Mutating a minibinder against an Alicyclobacillus acetyltransferase

Our starting design was a 69-residue minibinder that laid one of its strands alongside a strand of the target, a GCN5-related N-acetyltransferase from Alicyclobacillus. Every structure and binding outcome I describe was computed, and none was measured.

Target sequence: MYQRETLIAFARVVSDLATFAYLTDMFVLPEYRGHGVGKALIRSIMKHPHLQSLRRFVLVTSDAHGLYEQFGFRPIQDPGKYMEMVTPVASLYEID

Starting binder: MKPPTIKEAIELAKQGKIYLNFYEDDDGNAILVVIAISPTLQVFAYHIDPESKEYKELKKLRRKQLAQQ

The binder's third strand made backbone hydrogen bonds through Leu41, Val43, Ala45 and His47 to the target's stretch from Thr6 to Val13. Its other two strands covered a neighbouring target helix around Ala40 and Ser44, and its loop residues Asp26 and Asp27 reached target His35. Each variant was built on the best design so far, which I will call the reference, and compared with it.

1. The predicted grip of the T40E+E51D variant neither tightened nor loosened. Binder Thr40 had hydrogen-bonded to target Arg12 and touched Val14. Glutamate made a salt bridge to that arginine but lost the valine, perhaps an even trade. Binder position 51 had no lasting contact either way. The starting design remained the reference.

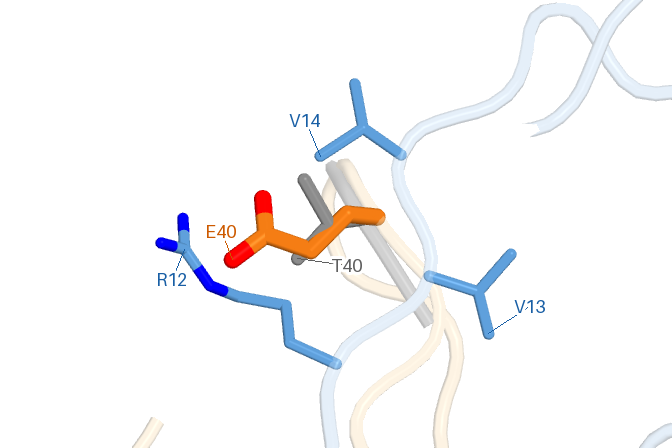
T40E is shown near target Arg12, Val13 and Val14, with the old side chain gray, the new one orange and the target's residues blue. Only one of the repeated predictions is pictured each time, with dashes for its possible hydrogen bonds; the text goes by what most predictions agree on, which may be fewer bonds.

2. My guess from the modelling was that Y23D+Q42N strengthened binding. Binder Tyr23 had lain against target Ala40, Arg43 and Ser44. Aspartate kept the alanine contact and formed a salt bridge with Arg43, a plausible source of the gain, though the mutations were not tested separately. Binder position 42 only grazed the target before and after, and binder Thr40 lost its hydrogen bond. This variant became the reference.

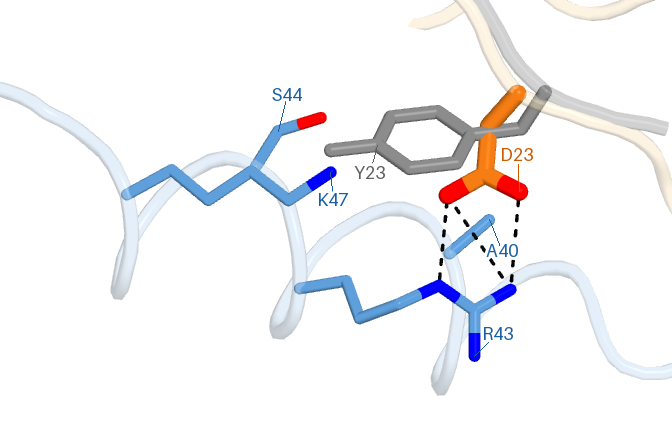
Y23D is shown with target Ala40, Arg43, Ser44 and Lys47.

3. Per the model, D23E+V43T probably impaired recognition of the target. No reliable complex emerged, so I can only reason from the old contacts. Binder Val43 had sat among target Ala11, Leu41 and Ile45, nonpolar company for threonine's hydroxyl. The longer glutamate might also have suited the salt bridge to target Arg43 less well. Neither mutation was kept.

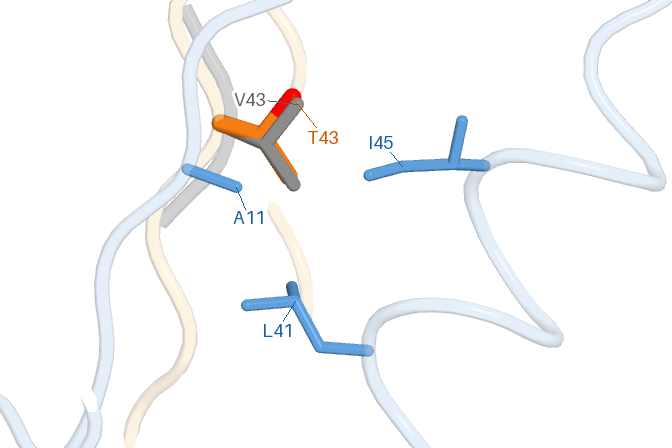
V43T is shown with target Ala11, Leu41 and Ile45.

4. Incorporating D25E+F44Q was predicted to reduce affinity sharply, and the binder could not be placed with confidence. Binder Phe44 had rested against target Leu7 and Phe10, a greasy surface that polar glutamine would presumably cover poorly. Binder Asp25 had only brushed target His35 and Val37, but its mutation may have contributed. The reference stood.

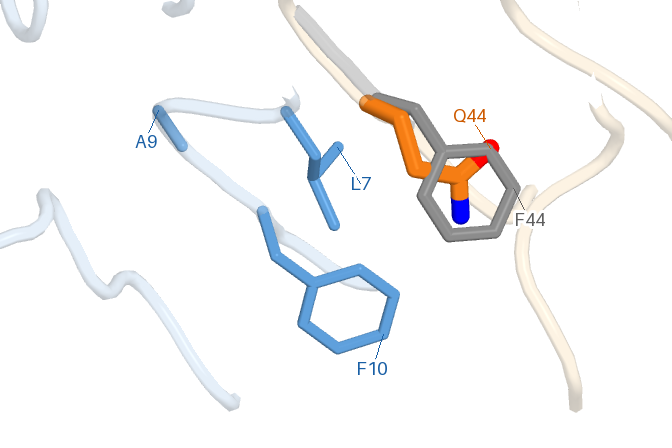
F44Q is shown beside target Leu7, Ala9 and Phe10.

5. The modelled grip of the L41F+D49M variant loosened greatly, leaving no trustworthy structure. Binder Leu41 had fitted among target Val13, Leu17, His48 and Leu51, where a rigid ring may have been too bulky. Binder Asp49 had bonded to target Arg4 through its backbone, which methionine could in principle also do. Both mutations were dropped.

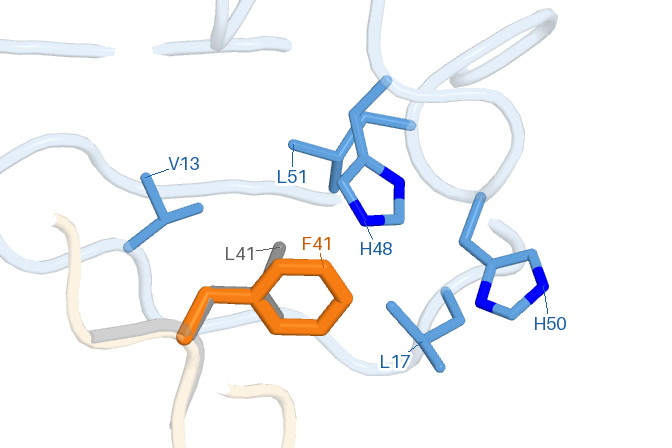
L41F is shown among target Val13, Leu17, His48, His50 and Leu51.

6. My reading of the prediction was that D26E+L41P+H47F weakened binding. Proline at binder position 41 kept the backbone bond to target Val13 but no longer reached Leu17, His48 or Leu51, and I suspect that vacated pocket mattered. Binder Glu26 still held target His35, although the hydrogen bond to Gly36 disappeared. Binder Phe47 reproduced the histidine's contacts. The reference was unchanged.

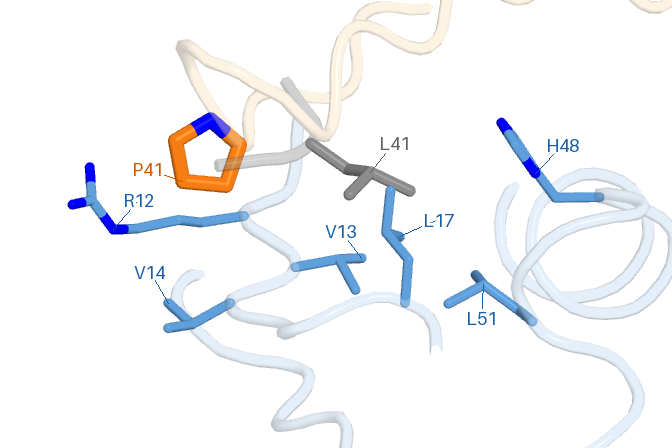
L41P is shown with target residues including Val13, Leu17, His48 and Leu51.

7. According to the model, D23Y+T40R probably damaged recognition severely, and no convincing arrangement was found. Restoring tyrosine removed the binder's salt bridge to target Arg43, yet the starting design had accommodated that tyrosine. I therefore suspect the arginine at binder position 40, which would put a positive charge beside target Arg12. Neither mutation went forward.

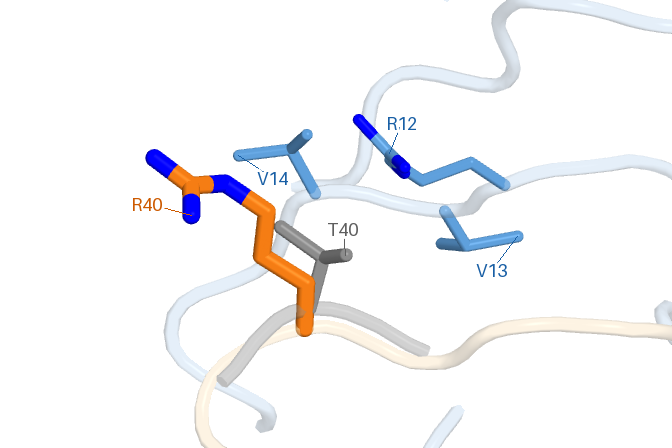
T40R is shown near target Arg12, Val13 and Val14.

8. Incorporating I18A+H47L was expected to boost affinity. Binder Leu47 kept the histidine's backbone bond to target Thr6 and its contacts with Ile8 and Tyr32, reasonable neighbours for a hydrophobic side chain. Binder position 18 made no persistent contact, and binder Leu41 lost touch with target His48. The contacts did not explain the gain, but this became the reference.

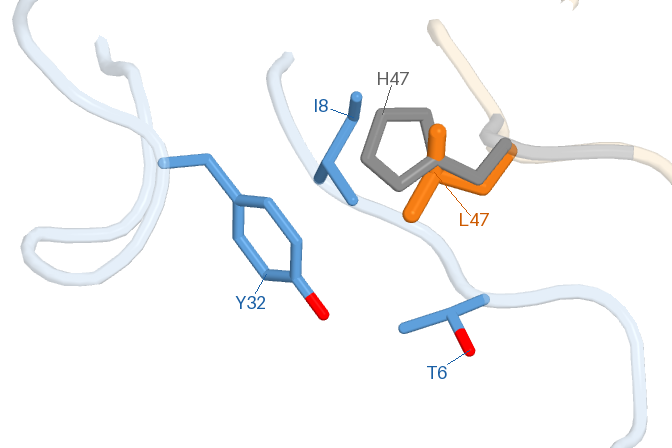
H47L is shown with target Thr6, Ile8 and Tyr32.

9. The computed grip of the K2R+P39E variant tightened greatly. Both positions lay in binder loops, and neither held a steady contact with the target before or after. Replacing proline could have let the loop leading into the third strand settle differently, but that is speculation, and the contacts offered no explanation. Both mutations entered the reference.

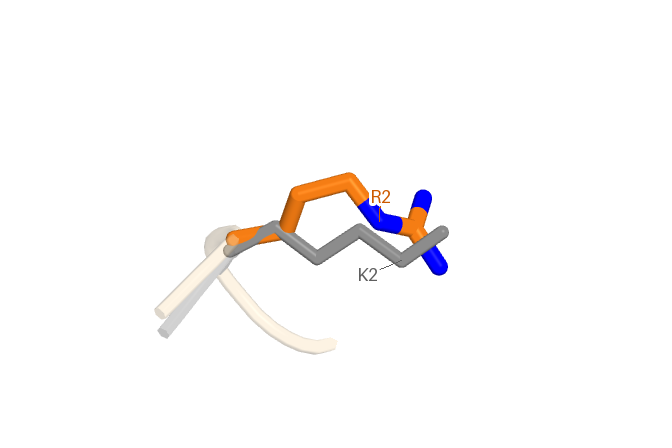
K2R is shown with no target residue close enough to draw.

10. My guess, going by the model, was that T40L+L41Y weakened binding drastically. There was no dependable complex to inspect. Binder Thr40 had touched target Arg12 and Val14, while binder Leu41 had nestled against Val13, Leu17 and Leu51. As with phenylalanine, an aromatic ring may have crowded that pocket, though the mutation next door could share the blame. The reference held.

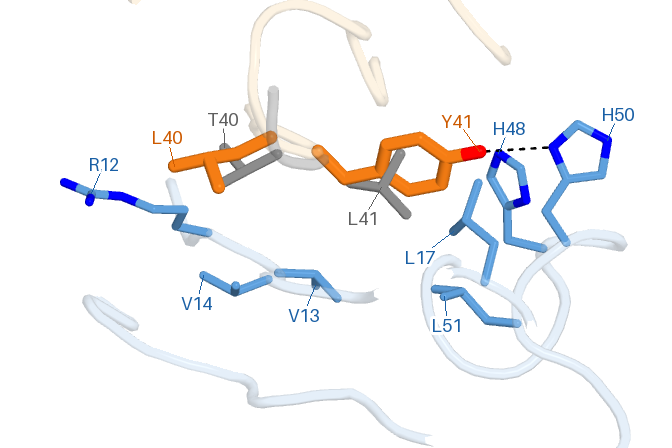
T40L+L41Y is shown with target residues including Arg12, Val13, Val14, Leu17 and Leu51.

11. Per the model, P3T+V43R probably impaired recognition severely, and the binder's placement became uncertain. Binder Pro3 had leaned on target Leu7. Arginine at binder position 43 would have forced a long, charged side chain among target Ala11, Leu41 and Ile45. Together with the threonine result, this suggested a site that prefers nonpolar residues. Both mutations were discarded.

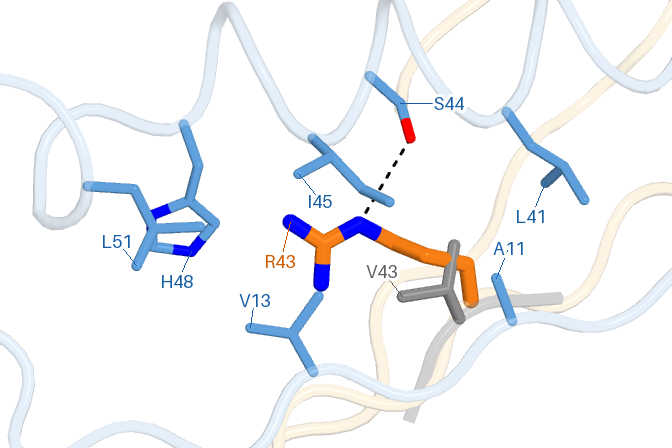
V43R is shown among target residues including Ala11, Leu41 and Ile45.

12. Incorporating F44M+A45I was predicted to cut affinity steeply. Binder Met44 still met target Leu7 and Phe10. Binder Ile45 kept alanine's backbone bonds to target Ile8 and Ala9 and reached further, to Val37, Ala40 and Leu41. However, binder Asn21 and Ile31 lost their packing against target Ser44 and Ile8, respectively. The added bulk may have wedged the surfaces apart, and the reference stayed.

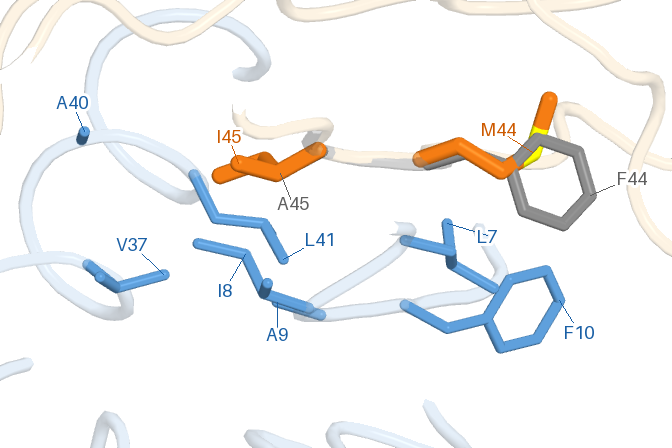
F44M+A45I is shown with target residues including Leu7, Ile8, Phe10, Val37, Ala40 and Leu41.

13. The predicted grip of the A30P+I37A+L47H variant tightened. Binder positions 30 and 37, on the second strand, had no lasting target contacts. The returning binder His47 met target Thr6, Ile8 and Tyr32 just as leucine had, and binder Leu41 regained target His48. Since both directions of the swap at 47 accompanied gains, I could not credit either residue. This variant became the reference.

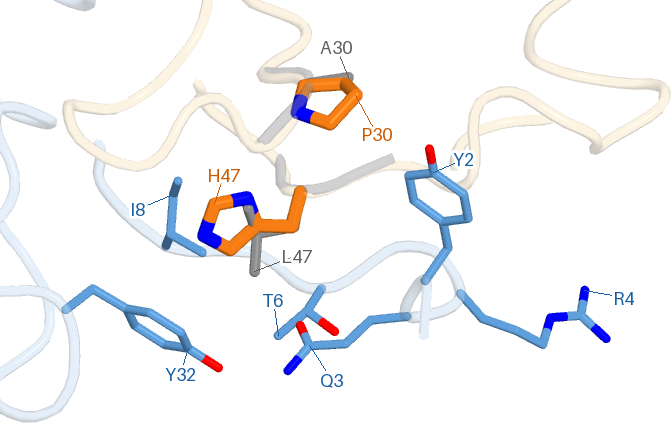
A30P+L47H is shown with target residues including Thr6, Ile8 and Tyr32.

14. I took the prediction to mean that V33Q+Q69I weakened binding greatly. Binder Val33 had rested on target Ser44. Glutamine instead hydrogen-bonded to the backbone of target Ala40 and touched Leu41, while binder Ile31 and Leu41 lost target Val37 and His48, respectively. Binder Ile69 settled against target Pro49, and binder Arg62 came near the similarly charged target Lys47. The longer glutamine may have shifted the sheet. Neither mutation was retained.

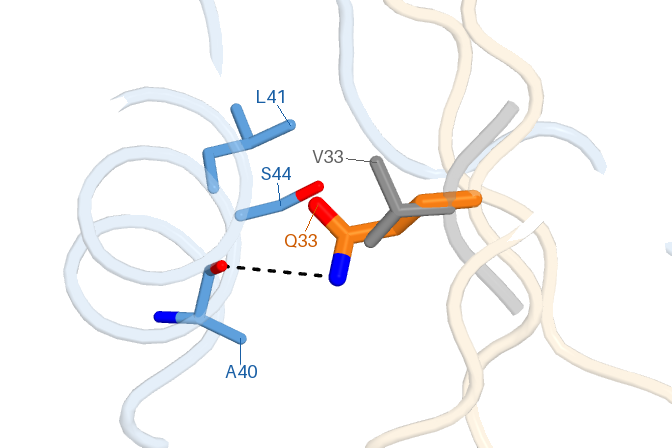
V33Q is shown with target Ala40, Leu41 and Ser44.

15. In the model, D23W+L41M probably impaired recognition. Binder Trp23 spread over target Ala40, Arg43 and Lys47 and hydrogen-bonded to Ser44 and the Ala40 backbone, but the salt bridge was gone. Binder Met41 kept most of leucine's neighbours while losing target Leu17. Either loss might have outweighed the new contacts, and the reference stood.

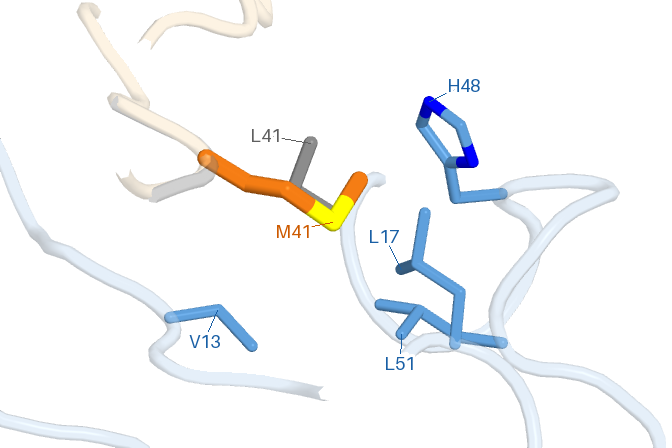
L41M is shown with target Val13, Leu17, His48 and Leu51.

16. Incorporating Y19E+Y46F was not expected to alter affinity appreciably. Binder Glu19 lay against target His48 and Pro49 as tyrosine had, and binder Phe46 still covered target Thr6 and Leu7, suggesting that neither hydroxyl was essential. Binder Asn21 lost its hydrogen bond to target Ser44 but picked up contact with Lys47. The reference kept both tyrosines.

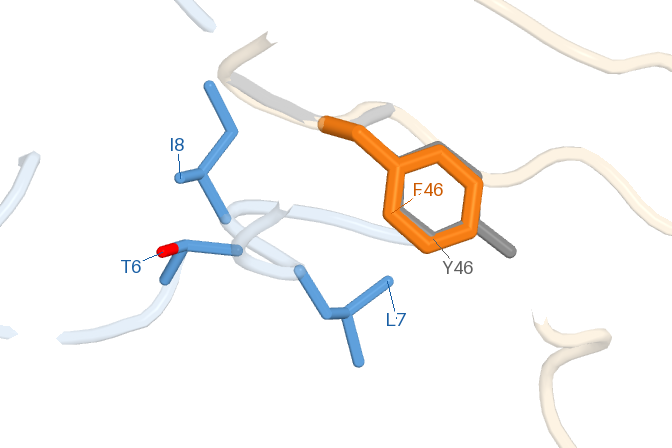
Y46F is shown beside target Thr6, Leu7 and Ile8.

17. The modelled grip of the A45W+D49P variant loosened greatly. Binder Trp45 preserved the strand pairing, extended to target Phe10, Ala11, Leu41 and Ile45, and hydrogen-bonded to Ser44. Meanwhile binder Asn21 lost that serine, and binder Ile31 lost target Val37. As with isoleucine, a larger residue at 45 seemed to displace its neighbours. Binder Pro49 rested on target Arg4. Both mutations were dropped.

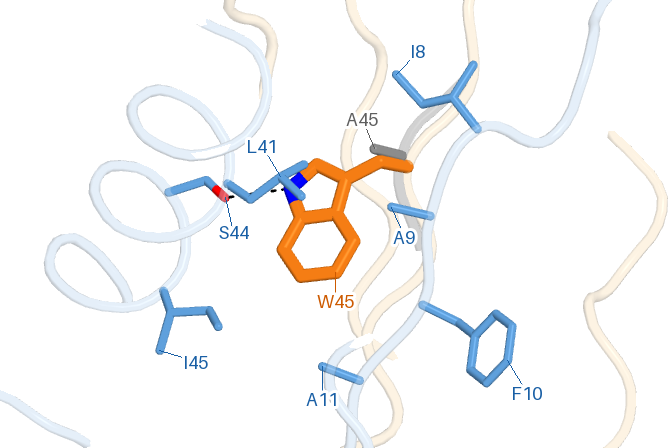
A45W is shown among target residues including Ile8, Ala9, Leu41, Ser44 and Ile45.

18. My guess from the calculation was that D25E+D27L weakened binding. Binder Leu27 gave up aspartate's hydrogen bond to target His35, and binder Glu25 merely skimmed target Arg43. Between them, the unmutated binder Asp26 lost its hold on target His35 and Gly36, so the loop's detachment was a likely cause. The reference was unchanged.

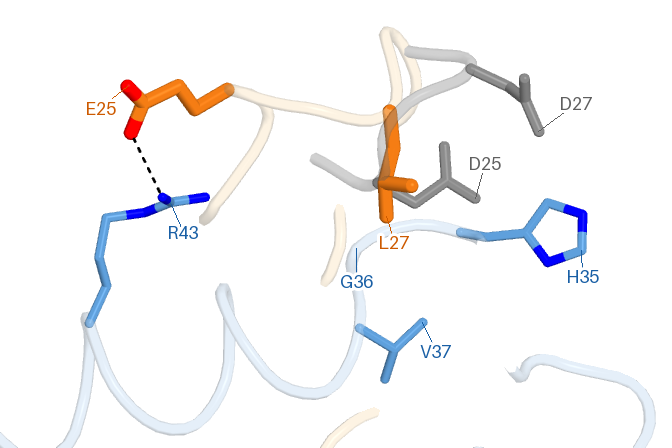
D25E+D27L is shown with target His35, Gly36, Val37 and Arg43.

19. Per the model, D27L+D49I probably left recognition intact. Binder Leu27 again lacked the hydrogen bond to target His35, but this time Asp26 stayed attached, suggesting that Asp26 mattered more. Binder Ile49 lay against target Gln3, Arg4 and Glu5, possibly offsetting that loss, while binder Glu54 approached the likewise negative target Glu5. Neither mutation was adopted.

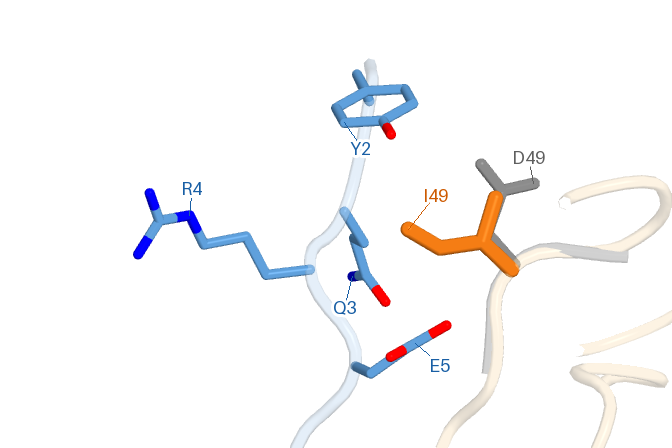
D49I is shown with target Tyr2, Gln3, Arg4 and Glu5.

The best design overall was variant 13, carrying K2R+I18A+Y23D+A30P+I37A+P39E+Q42N, with histidine back at position 47. Its interface was modelled with confidence, and its predicted binding was far better than the starting design's.

Final binder: MRPPTIKEAIELAKQGKAYLNFDEDDDGNPILVVIAASETLNVFAYHIDPESKEYKELKKLRRKQLAQQ

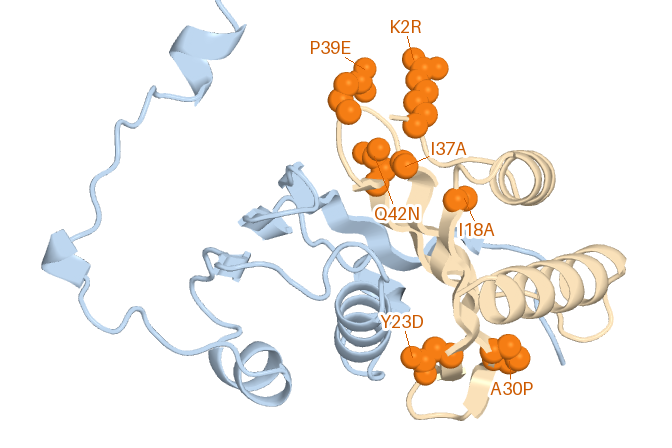
The whole final complex is shown with the target pale blue, the binder pale orange and the side chains that differ from the start as orange spheres.

So what did this target want? Bearing in mind that mutations always came in groups, the predictions favored a strand paired with target Thr6 through Val13, carrying closely fitted side chains. On the binder, that meant leucine at 41, a compact nonpolar residue at 43, tiny alanine at 45 and phenylalanine at 44, over target Leu7 and Phe10. Position 46 accepted tyrosine or phenylalanine, and 47 histidine or leucine.

Along the target helix, the predictions favored binder Asp23 opposite target Arg43, a small valine at binder position 33, and binder Asp26 anchored at target His35 and Gly36. They argued against rings at binder position 41, polar residues at 43, bulk at 45 and positive charge facing target Arg12. Extra contacts were no guarantee of better predicted binding, and most of the retained mutations had no steady contact with the target at all.